Client: The target is glutathione peroxidase from Pseudomonadota.

Target sequence: MVGNRLGVRPDVNLFNHHFKDLSGANIYLERYRHQPLFIVNIATESRFLPQIKRMQQLHTQFNRHGLVVIAIPSNDFDEEPRDEAEIEAFLRENYPFSFIITQRYSVTGPEAHSLFREMLQEKGASILPRGSFNKYLFDRHGELAEHFPPETLPDDPMLIRCVNQQLGSL

Starting antibody Fv: VH: EVQLVESGAEVKKPGSSVKVSCKASGYTFTSYVIHWVRQAPGQGLEWMGGINPRKGTTYYAQKFQGRVTITADESTSTAYMELSSLRSEDTAVYYCARSELGLLNKMDVWGQGTTVTVSS VL: QSALTQPASVSGSLGQSVTISCTGTSSDNWFDDVFSWYQQHPGKAPNLMIYETKRASGVSNRFSGSKSGNTASLTISGLQAEDEADYYCSSFADPDSVVFGGGTKLTVL

Here is the predicted structure of the unmutated complex.
Amino acid sequence: MVGNRLGVRPDVNLFNHHFKDLSGANIYLERYRHQPLFIVNIATESRFLPQIKRMQQLHTQFNRHGLVVIAIPSNDFDEEPRDEAEIEAFLRENYPFSFIITQRYSVTGPEAHSLFREMLQEKGASILPRGSFNKYLFDRHGELAEHFPPETLPDDPMLIRCVNQQLGSL
Amino acid sequence: EVQLVESGAEVKKPGSSVKVSCKASGYTFTSYVIHWVRQAPGQGLEWMGGINPRKGTTYYAQKFQGRVTITADESTSTAYMELSSLRSEDTAVYYCARSELGLLNKMDVWGQGTTVTVSS
Amino acid sequence: QSALTQPASVSGSLGQSVTISCTGTSSDNWFDDVFSWYQQHPGKAPNLMIYETKRASGVSNRFSGSKSGNTASLTISGLQAEDEADYYCSSFADPDSVVFGGGTKLTVL
Repeated sequence: MVGNRLGVRPDVNLFNHHFKDLSGANIYLERYRHQPLFIVNIATESRFLPQIKRMQQLHTQFNRHGLVVIAIPSNDFDEEPRDEAEIEAFLRENYPFSFIITQRYSVTGPEAHSLFREMLQEKGASILPRGSFNKYLFDRHGELAEHFPPETLPDDPMLIRCVNQQLGSL
Repeated sequence: EVQLVESGAEVKKPGSSVKVSCKASGYTFTSYVIHWVRQAPGQGLEWMGGINPRKGTTYYAQKFQGRVTITADESTSTAYMELSSLRSEDTAVYYCARSELGLLNKMDVWGQGTTVTVSS
Repeated sequence: QSALTQPASVSGSLGQSVTISCTGTSSDNWFDDVFSWYQQHPGKAPNLMIYETKRASGVSNRFSGSKSGNTASLTISGLQAEDEADYYCSSFADPDSVVFGGGTKLTVL
């Protein structure tokens, strides 16, 4: 399946995108080729912020098995006024984490990060986040396997089943 | 000094309304949700609702939906709770409390409480 | 109806330890996410003691919070007379709603 998927869609590919982390270091998604990625748009003023605790639990449980957890702060829903240093300090005080957190990016609209613009082109407008804490599970080939709304906790049995399915295909 | 100072005690008749104020000082008002929590004599704490003052988003406990209105005035750093159609069981101390946005149940500063007595 | 169940009262002798429990009744995982504990002396406003497992500023290390499954616990060691108060747990009924437990009166013997 890997070669067929890559060969069929050379211009639309998870692995063509990158972010900067909170410190400004580059995160090239190509480095996670053959690993499932769990990507969540977050905001530190969101009512869903306690889910960071469960995202950390998911990371702790599955990272050694290949899962990569990435959180993307965004102020698109007027819930992330903190800059990168403030985000890091706030989270270390309240919800310690060891997964990847990027700098702030737009995740919808004309200024959206290239990943979200590509998801819009491939999957249509219904895939884009309409609030903070949307979850996107990508398979080892860089294809979107599942999308979960903000109300779905990172330890929801259905979400965990999907993560295990992507890890089993490694 | 971070403070929440509430308005004075009220005595009300059944069927009327009460509006309690909560004046915030010593911190950035728009970075915190203001909650309203009441406590009837000899009873426990009961969350009524809250407001995000920056966005104007309100949260209401189901029990009070339709009777409570929570508002905020950024220019005066003041939140308000209005409870309508008062009954004798609404006799309570009404507290305001703040929580940082994103940490909704971390109520780290409380007002002194406002006693509202509903009697015929 | 999400609710947090606490015992109505607990007691302990000076210098002993007590544990106050707080159990969620919902099948949703929202209550397992975040909890907090408040102390209230008679005639006073509540006072934040614990958020998750962290003590609020100025709170004695005799107070500790923990959680196992759908039950949060507040443990107070080395009981002192001033610990006699009402204690409330708090969590979420849903992402937009805070809920308090019914409260526990602690008596120090």

Consultant: Every structure and binding outcome here is a prediction from a modelled interface, not a measurement.

Client: Numbering each chain sequentially, what does heavy-chain Arg54 to Lys do?

Consultant: This CDR-H2 arginine forms salt bridges with target Glu45 and Asp78 and hydrogen-bonds to the Asp78 backbone. The variant is a far better predicted binder and becomes the best design so far. Lysine suits this acidic patch but makes the same contacts, so they do not explain the gain.

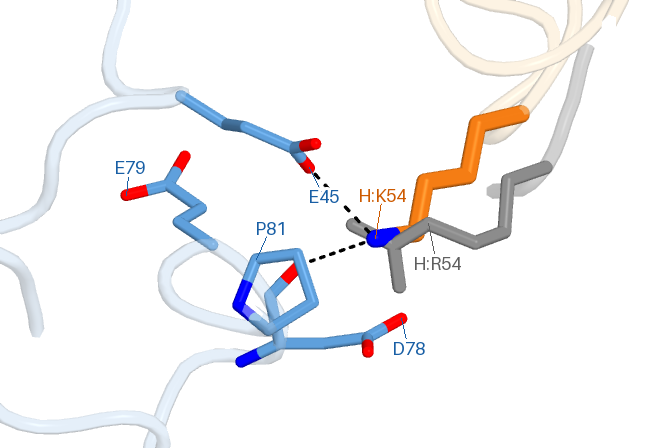
Heavy-chain Arg54 to Lys near target Glu45 and Asp78, with the old side chain gray, the new one orange and target residues blue. In every panel, a dashed line is a polar contact in that particular model; some don't hold up in repeat predictions, and the text doesn't count them.

Client: What about light-chain Asp32 to Gln with Phe92 to Tyr?

Consultant: Asp32 in CDR-L1 pairs with target Arg54, and Phe92 in CDR-L3 rests against target Pro50. The variant ranks higher, and both substitutions carry forward. Tyr92 keeps the proline contact, while Gln32 has no stable partner. The lost salt bridge seems dispensable, but neither substitution can be credited alone.

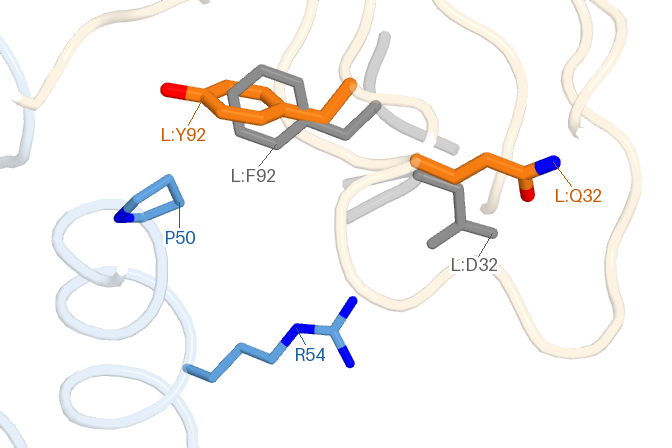
Light-chain Asp32 to Gln and Phe92 to Tyr, with target Pro50 and Arg54.

Client: And heavy-chain Glu100 to Tyr with light-chain Tyr51 to Phe?

Consultant: Glu100 in CDR-H3 forms a salt bridge with target Arg82 and touches Phe90; framework Tyr51 lies against target Tyr95 and hydrogen-bonds to it. The modelled interaction gets much weaker, so neither is kept. The new rings still touch Phe90 and Tyr95, but both polar links vanish. Either loss could be responsible.

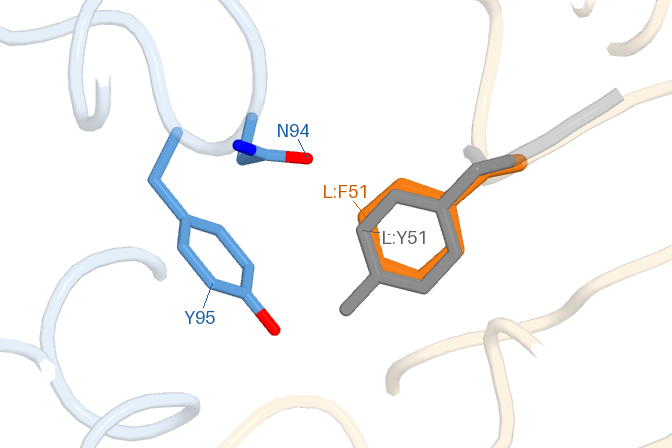
Light-chain Tyr51 to Phe, with target Asn94 and Tyr95.

Client: How does heavy-chain Val33 to Tyr fare with light-chain Trp30 to Arg?

Consultant: Val33 in CDR-H1 has no consistent contact. Trp30 in CDR-L1 touches target Phe48 and Leu153, and its backbone hydrogen-bonds to target Arg54. The pair is predicted to boost binding and joins the best design so far. Tyr33 grazes target Glu45 and Arg47. Arg30 gives up Phe48, keeps the other contacts and adds a salt bridge to target Asp156. The gain could come from either substitution.

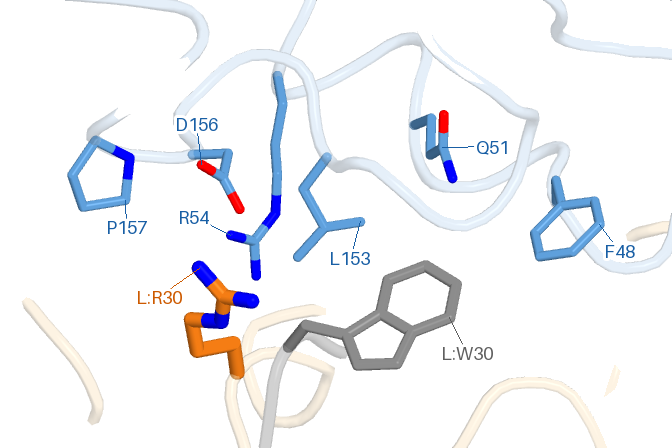
Light-chain Trp30 to Arg, with target Phe48, Arg54, Leu153 and Asp156.

Client: What if light-chain Arg30 goes to Leu?

Consultant: Arg30 contacts target Arg54, Leu153 and Asp156. The ranking is about the same, and arginine stays. Leucine retains the backbone bond and the Leu153 contact, which suggests that the Asp156 salt bridge adds little.

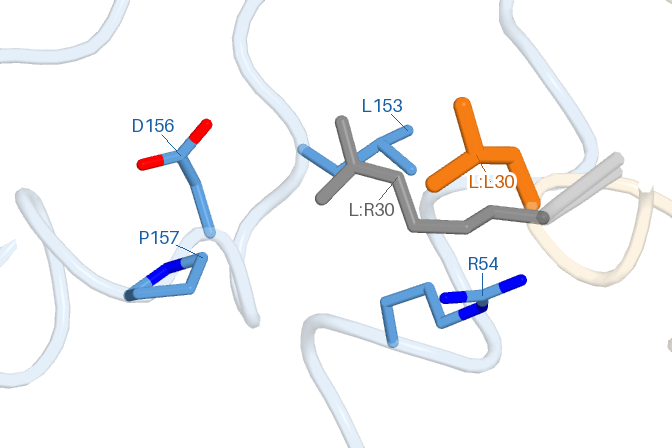
Light-chain Arg30 to Leu, with target Arg54, Leu153 and Asp156.

Client: What about heavy-chain Gly102 to Tyr with light-chain Tyr51 to Thr?

Consultant: Gly102 in CDR-H3 lightly brushes target Thr44, Glu45, Ser46, Leu49, Pro50 and Tyr95, while Tyr51 hydrogen-bonds to that same Tyr95. This is a far poorer predicted binder and is set aside. Its placement on the target is too uncertain to read contacts from. A ring may not fit the glycine's close surroundings, though the threonine could also contribute.

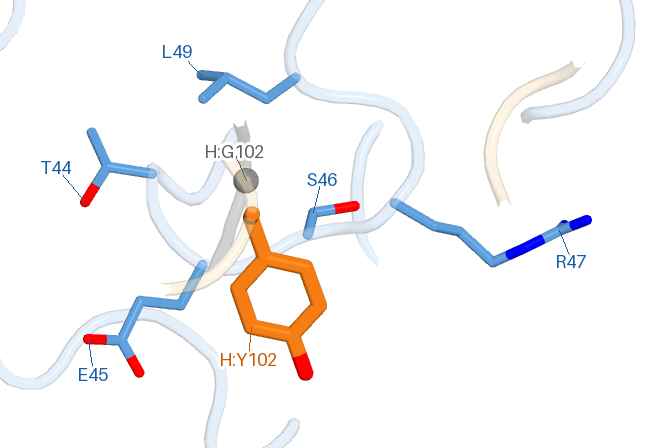
Heavy-chain Gly102 to Tyr, with target Thr44, Glu45, Ser46 and Leu49.

Client: And heavy-chain Lys54 to Arg with light-chain Val34 to Thr?

Consultant: Lys54 pairs with target Glu45 and Asp78, and Val34 in CDR-L1 sits against target Pro50. The variant ranks lower and is dropped. Arginine keeps both salt bridges, while Thr34 trades the proline contact for a hydrogen bond to target Lys53. Given the earlier comparison with lysine, the return to arginine is a likely cause.

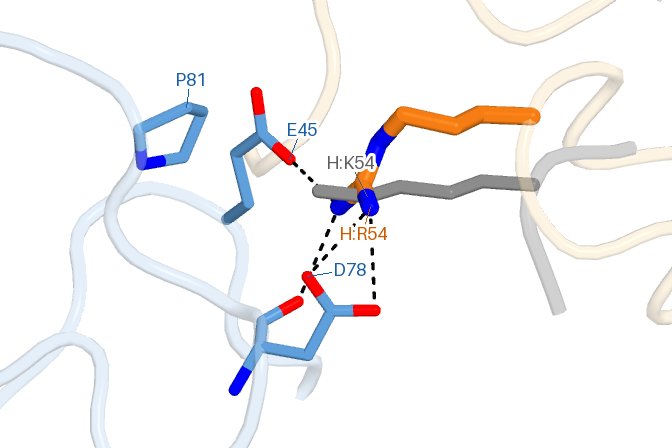
Heavy-chain Lys54 to Arg, with target Glu45, Asp78 and Pro81.

Client: What happens with heavy-chain Leu101 to Lys and light-chain Asp33 to Trp?

Consultant: Leu101 in CDR-H3 leans on target Glu45. Asp33 in CDR-L1 forms a salt bridge with target Arg54, and its backbone hydrogen-bonds to target Lys53. The pair is predicted to diminish binding sharply and is not kept. No reliable bound arrangement emerges. Replacing a paired charge with a bulky ring may be costly, as may putting a charge in the leucine's place.

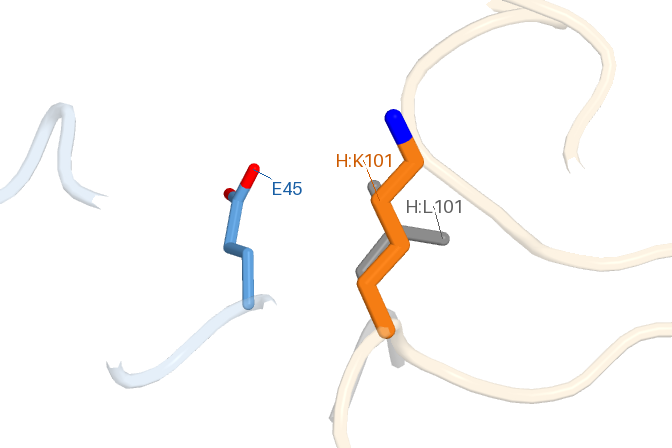
Heavy-chain Leu101 to Lys, with target Glu45.

Client: How about light-chain Asp96 to Ser?

Consultant: This CDR-L3 aspartate makes a salt bridge with target Arg47. The substitution is predicted to be harmless, with no gain, so aspartate remains. Serine hydrogen-bonds to the same arginine, so a neutral polar partner appears sufficient.

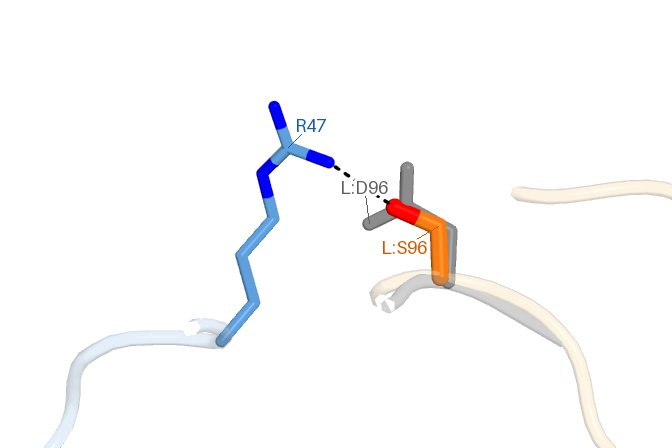
Light-chain Asp96 to Ser, with target Arg47.

Client: And light-chain Arg30 to Gly?

Consultant: The arginine side chain reaches target Leu153 and Asp156. Predicted binding is essentially unchanged, and Arg30 stays. Glycine loses both contacts but keeps the backbone bond to target Arg54, while light-chain Phe31 gains contact with target Pro50. The side chain at position 30 seems to matter little.

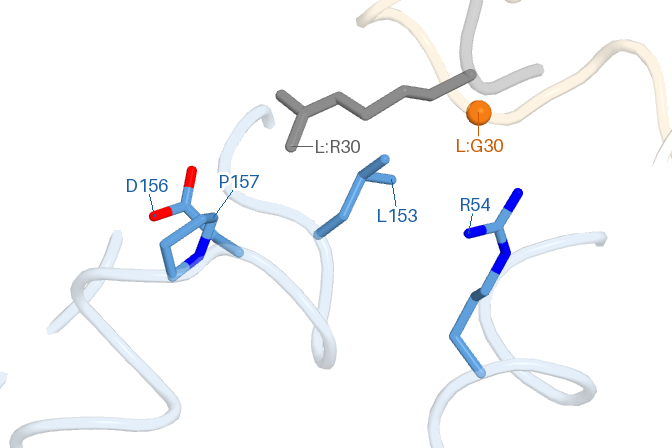
Light-chain Arg30 to Gly, with target Arg54, Leu153 and Asp156.

Client: What does heavy-chain Lys55 to Tyr do?

Consultant: Lys55 in CDR-H2 lies along target Glu79, forms a salt bridge with it and hydrogen-bonds to the backbone of target Phe77. The variant ranks far lower, so lysine is retained. There is no dependable model of the new contacts, but tyrosine lacks the positive charge that this acidic loop probably needs.

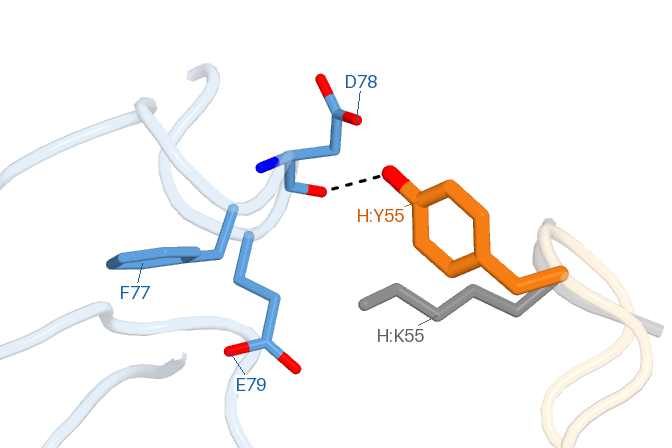
Heavy-chain Lys55 to Tyr, with target Phe77, Asp78 and Glu79.

Client: What about light-chain Arg30 to Asp with Pro95 to Thr?

Consultant: Arg30 meets target Arg54, Leu153 and Asp156, and Pro95 in CDR-L3 touches target Phe48. The modelled interaction holds about steady, and neither is adopted. Asp30 loses only the salt bridge, while Thr95 touches target Arg47 as well as Phe48. Even a charge reversal seems tolerated at position 30, at least in this pairing.

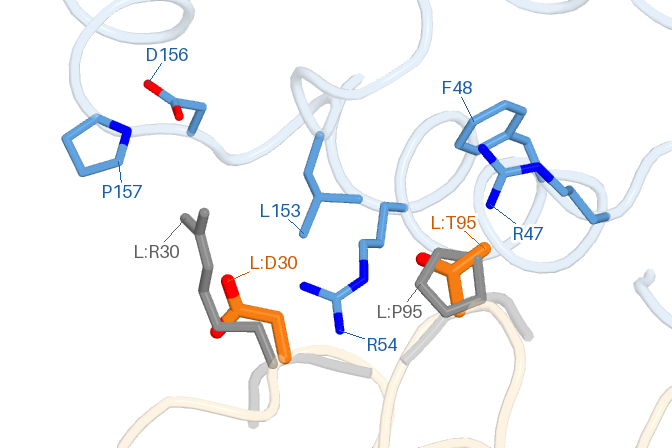
Light-chain Arg30 to Asp and Pro95 to Thr, with target Arg47, Phe48, Leu153 and Asp156.

Client: And light-chain Arg30 to Tyr with Tyr51 to Asn?

Consultant: Arg30 has those same three partners, and Tyr51 hydrogen-bonds to target Tyr95. The variant ranks about level with the best design so far, which stands. Tyr30 swaps the salt bridge for a hydrogen bond to the backbone of target Glu151, and Asn51 makes no lasting contact. Unless Tyr30 compensates, Tyr51 is dispensable, which points to heavy-chain positions 100 and 102 as the likelier causes of the earlier paired losses.

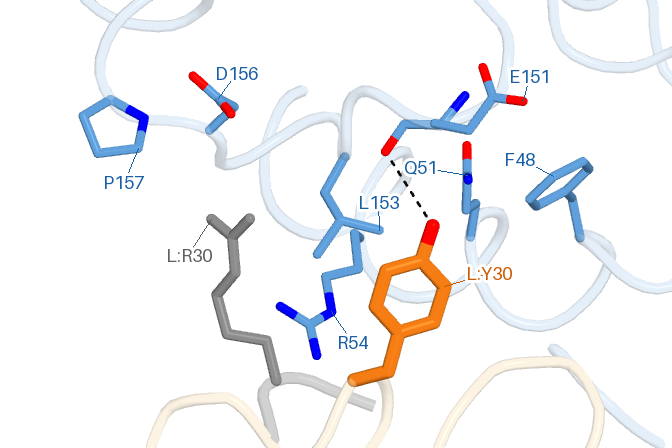
Light-chain Arg30 to Tyr, with target Arg54, Glu151, Leu153 and Asp156.

Client: How does heavy-chain Gly102 to Ser fare?

Consultant: The glycine skims target Thr44 through Ser46, plus Leu49, Pro50 and Tyr95. The substitution is predicted to be very harmful, and glycine stays. Serine hydrogen-bonds to the Thr44 backbone and presses against Glu45 and Leu49. Those contacts do not rescue it, perhaps because any side chain crowds the site or because the loop needs glycine's backbone freedom.

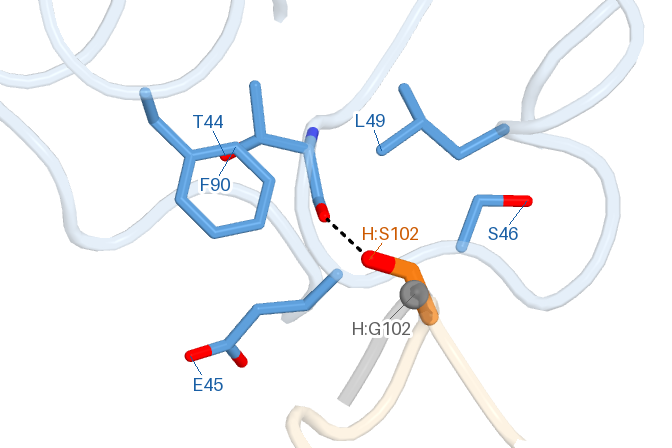
Heavy-chain Gly102 to Ser, with target Thr44, Glu45 and Leu49.

Client: What about heavy-chain Lys55 to Arg with light-chain Asp33 to Gly?

Consultant: Lys55 engages target Phe77 and Glu79, and Asp33 engages target Lys53 and Arg54. The result is a poorer predicted binder, which is not kept. Arg55 preserves the lysine's contacts and adds a hydrogen bond to the backbone of target Asp78. Gly33 keeps its backbone bond but loses the salt bridge. That loss is a plausible cause, although arginine may also fit less well.

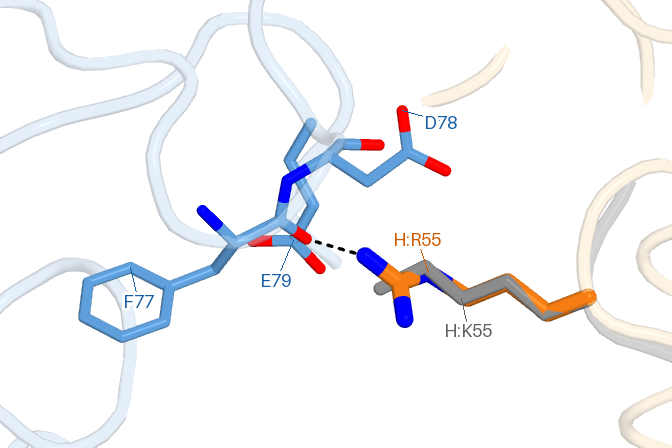
Heavy-chain Lys55 to Arg, with target Phe77, Asp78 and Glu79.

Client: And light-chain Lys54 to Thr?

Consultant: This CDR-L2 lysine only grazes target Arg92 and Glu93. The ranking hardly moves, and lysine remains. Threonine just reaches Glu93, consistent with a peripheral position that contributes little.

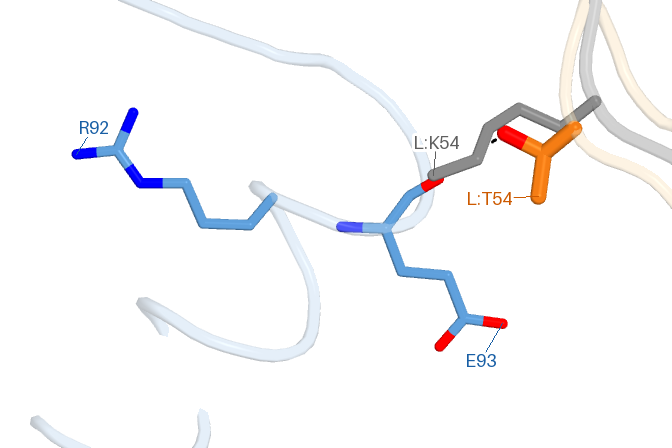
Light-chain Lys54 to Thr, with target Arg92 and Glu93.

Client: Which design is best overall?

Consultant: The one with heavy-chain Val33 to Tyr and Arg54 to Lys, plus light-chain Trp30 to Arg, Asp32 to Gln and Phe92 to Tyr. It ranks far higher than the start, and its interface is predicted with confidence.

Its sequence: VH: EVQLVESGAEVKKPGSSVKVSCKASGYTFTSYYIHWVRQAPGQGLEWMGGINPKKGTTYYAQKFQGRVTITADESTSTAYMELSSLRSEDTAVYYCARSELGLLNKMDVWGQGTTVTVSS VL: QSALTQPASVSGSLGQSVTISCTGTSSDNRFQDVFSWYQQHPGKAPNLMIYETKRASGVSNRFSGSKSGNTASLTISGLQAEDEADYYCSSYADPDSVVFGGGTKLTVL

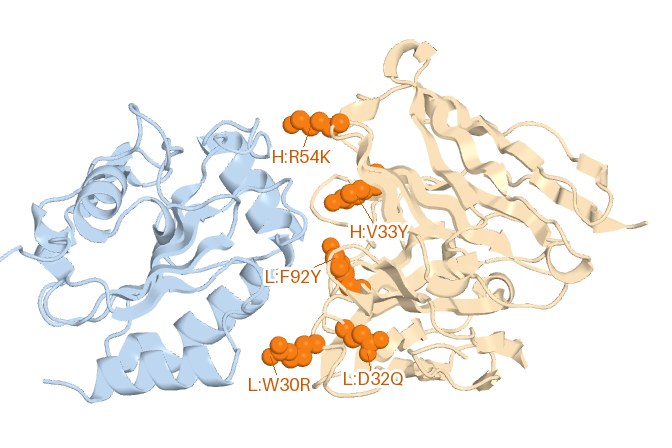
The whole final complex, with the target pale blue, the binder pale orange and side chains that differ from the start as orange spheres.

Client: So what does this target want from a binder?

Consultant: The predictions favor lysines at heavy-chain 54 and 55, facing target Glu45, Asp78 and Glu79, and glycine at heavy-chain 102. Single substitutions support all three. Paired substitutions suggest, less firmly, keeping acidic heavy-chain Glu100 and light-chain Asp33 opposite target Arg82 and Arg54, along with nonpolar heavy-chain Leu101. Heavy-chain Leu103 nestles against target Phe90, Asn94 and Tyr95, but no variant tests it.

Light-chain 30 accepts very different side chains, and light-chain 54 and 96 tolerate small polar ones. The predictions favor avoiding arginine at heavy-chain 54, tyrosine at heavy-chain 55, and a side chain even as small as serine's at heavy-chain 102.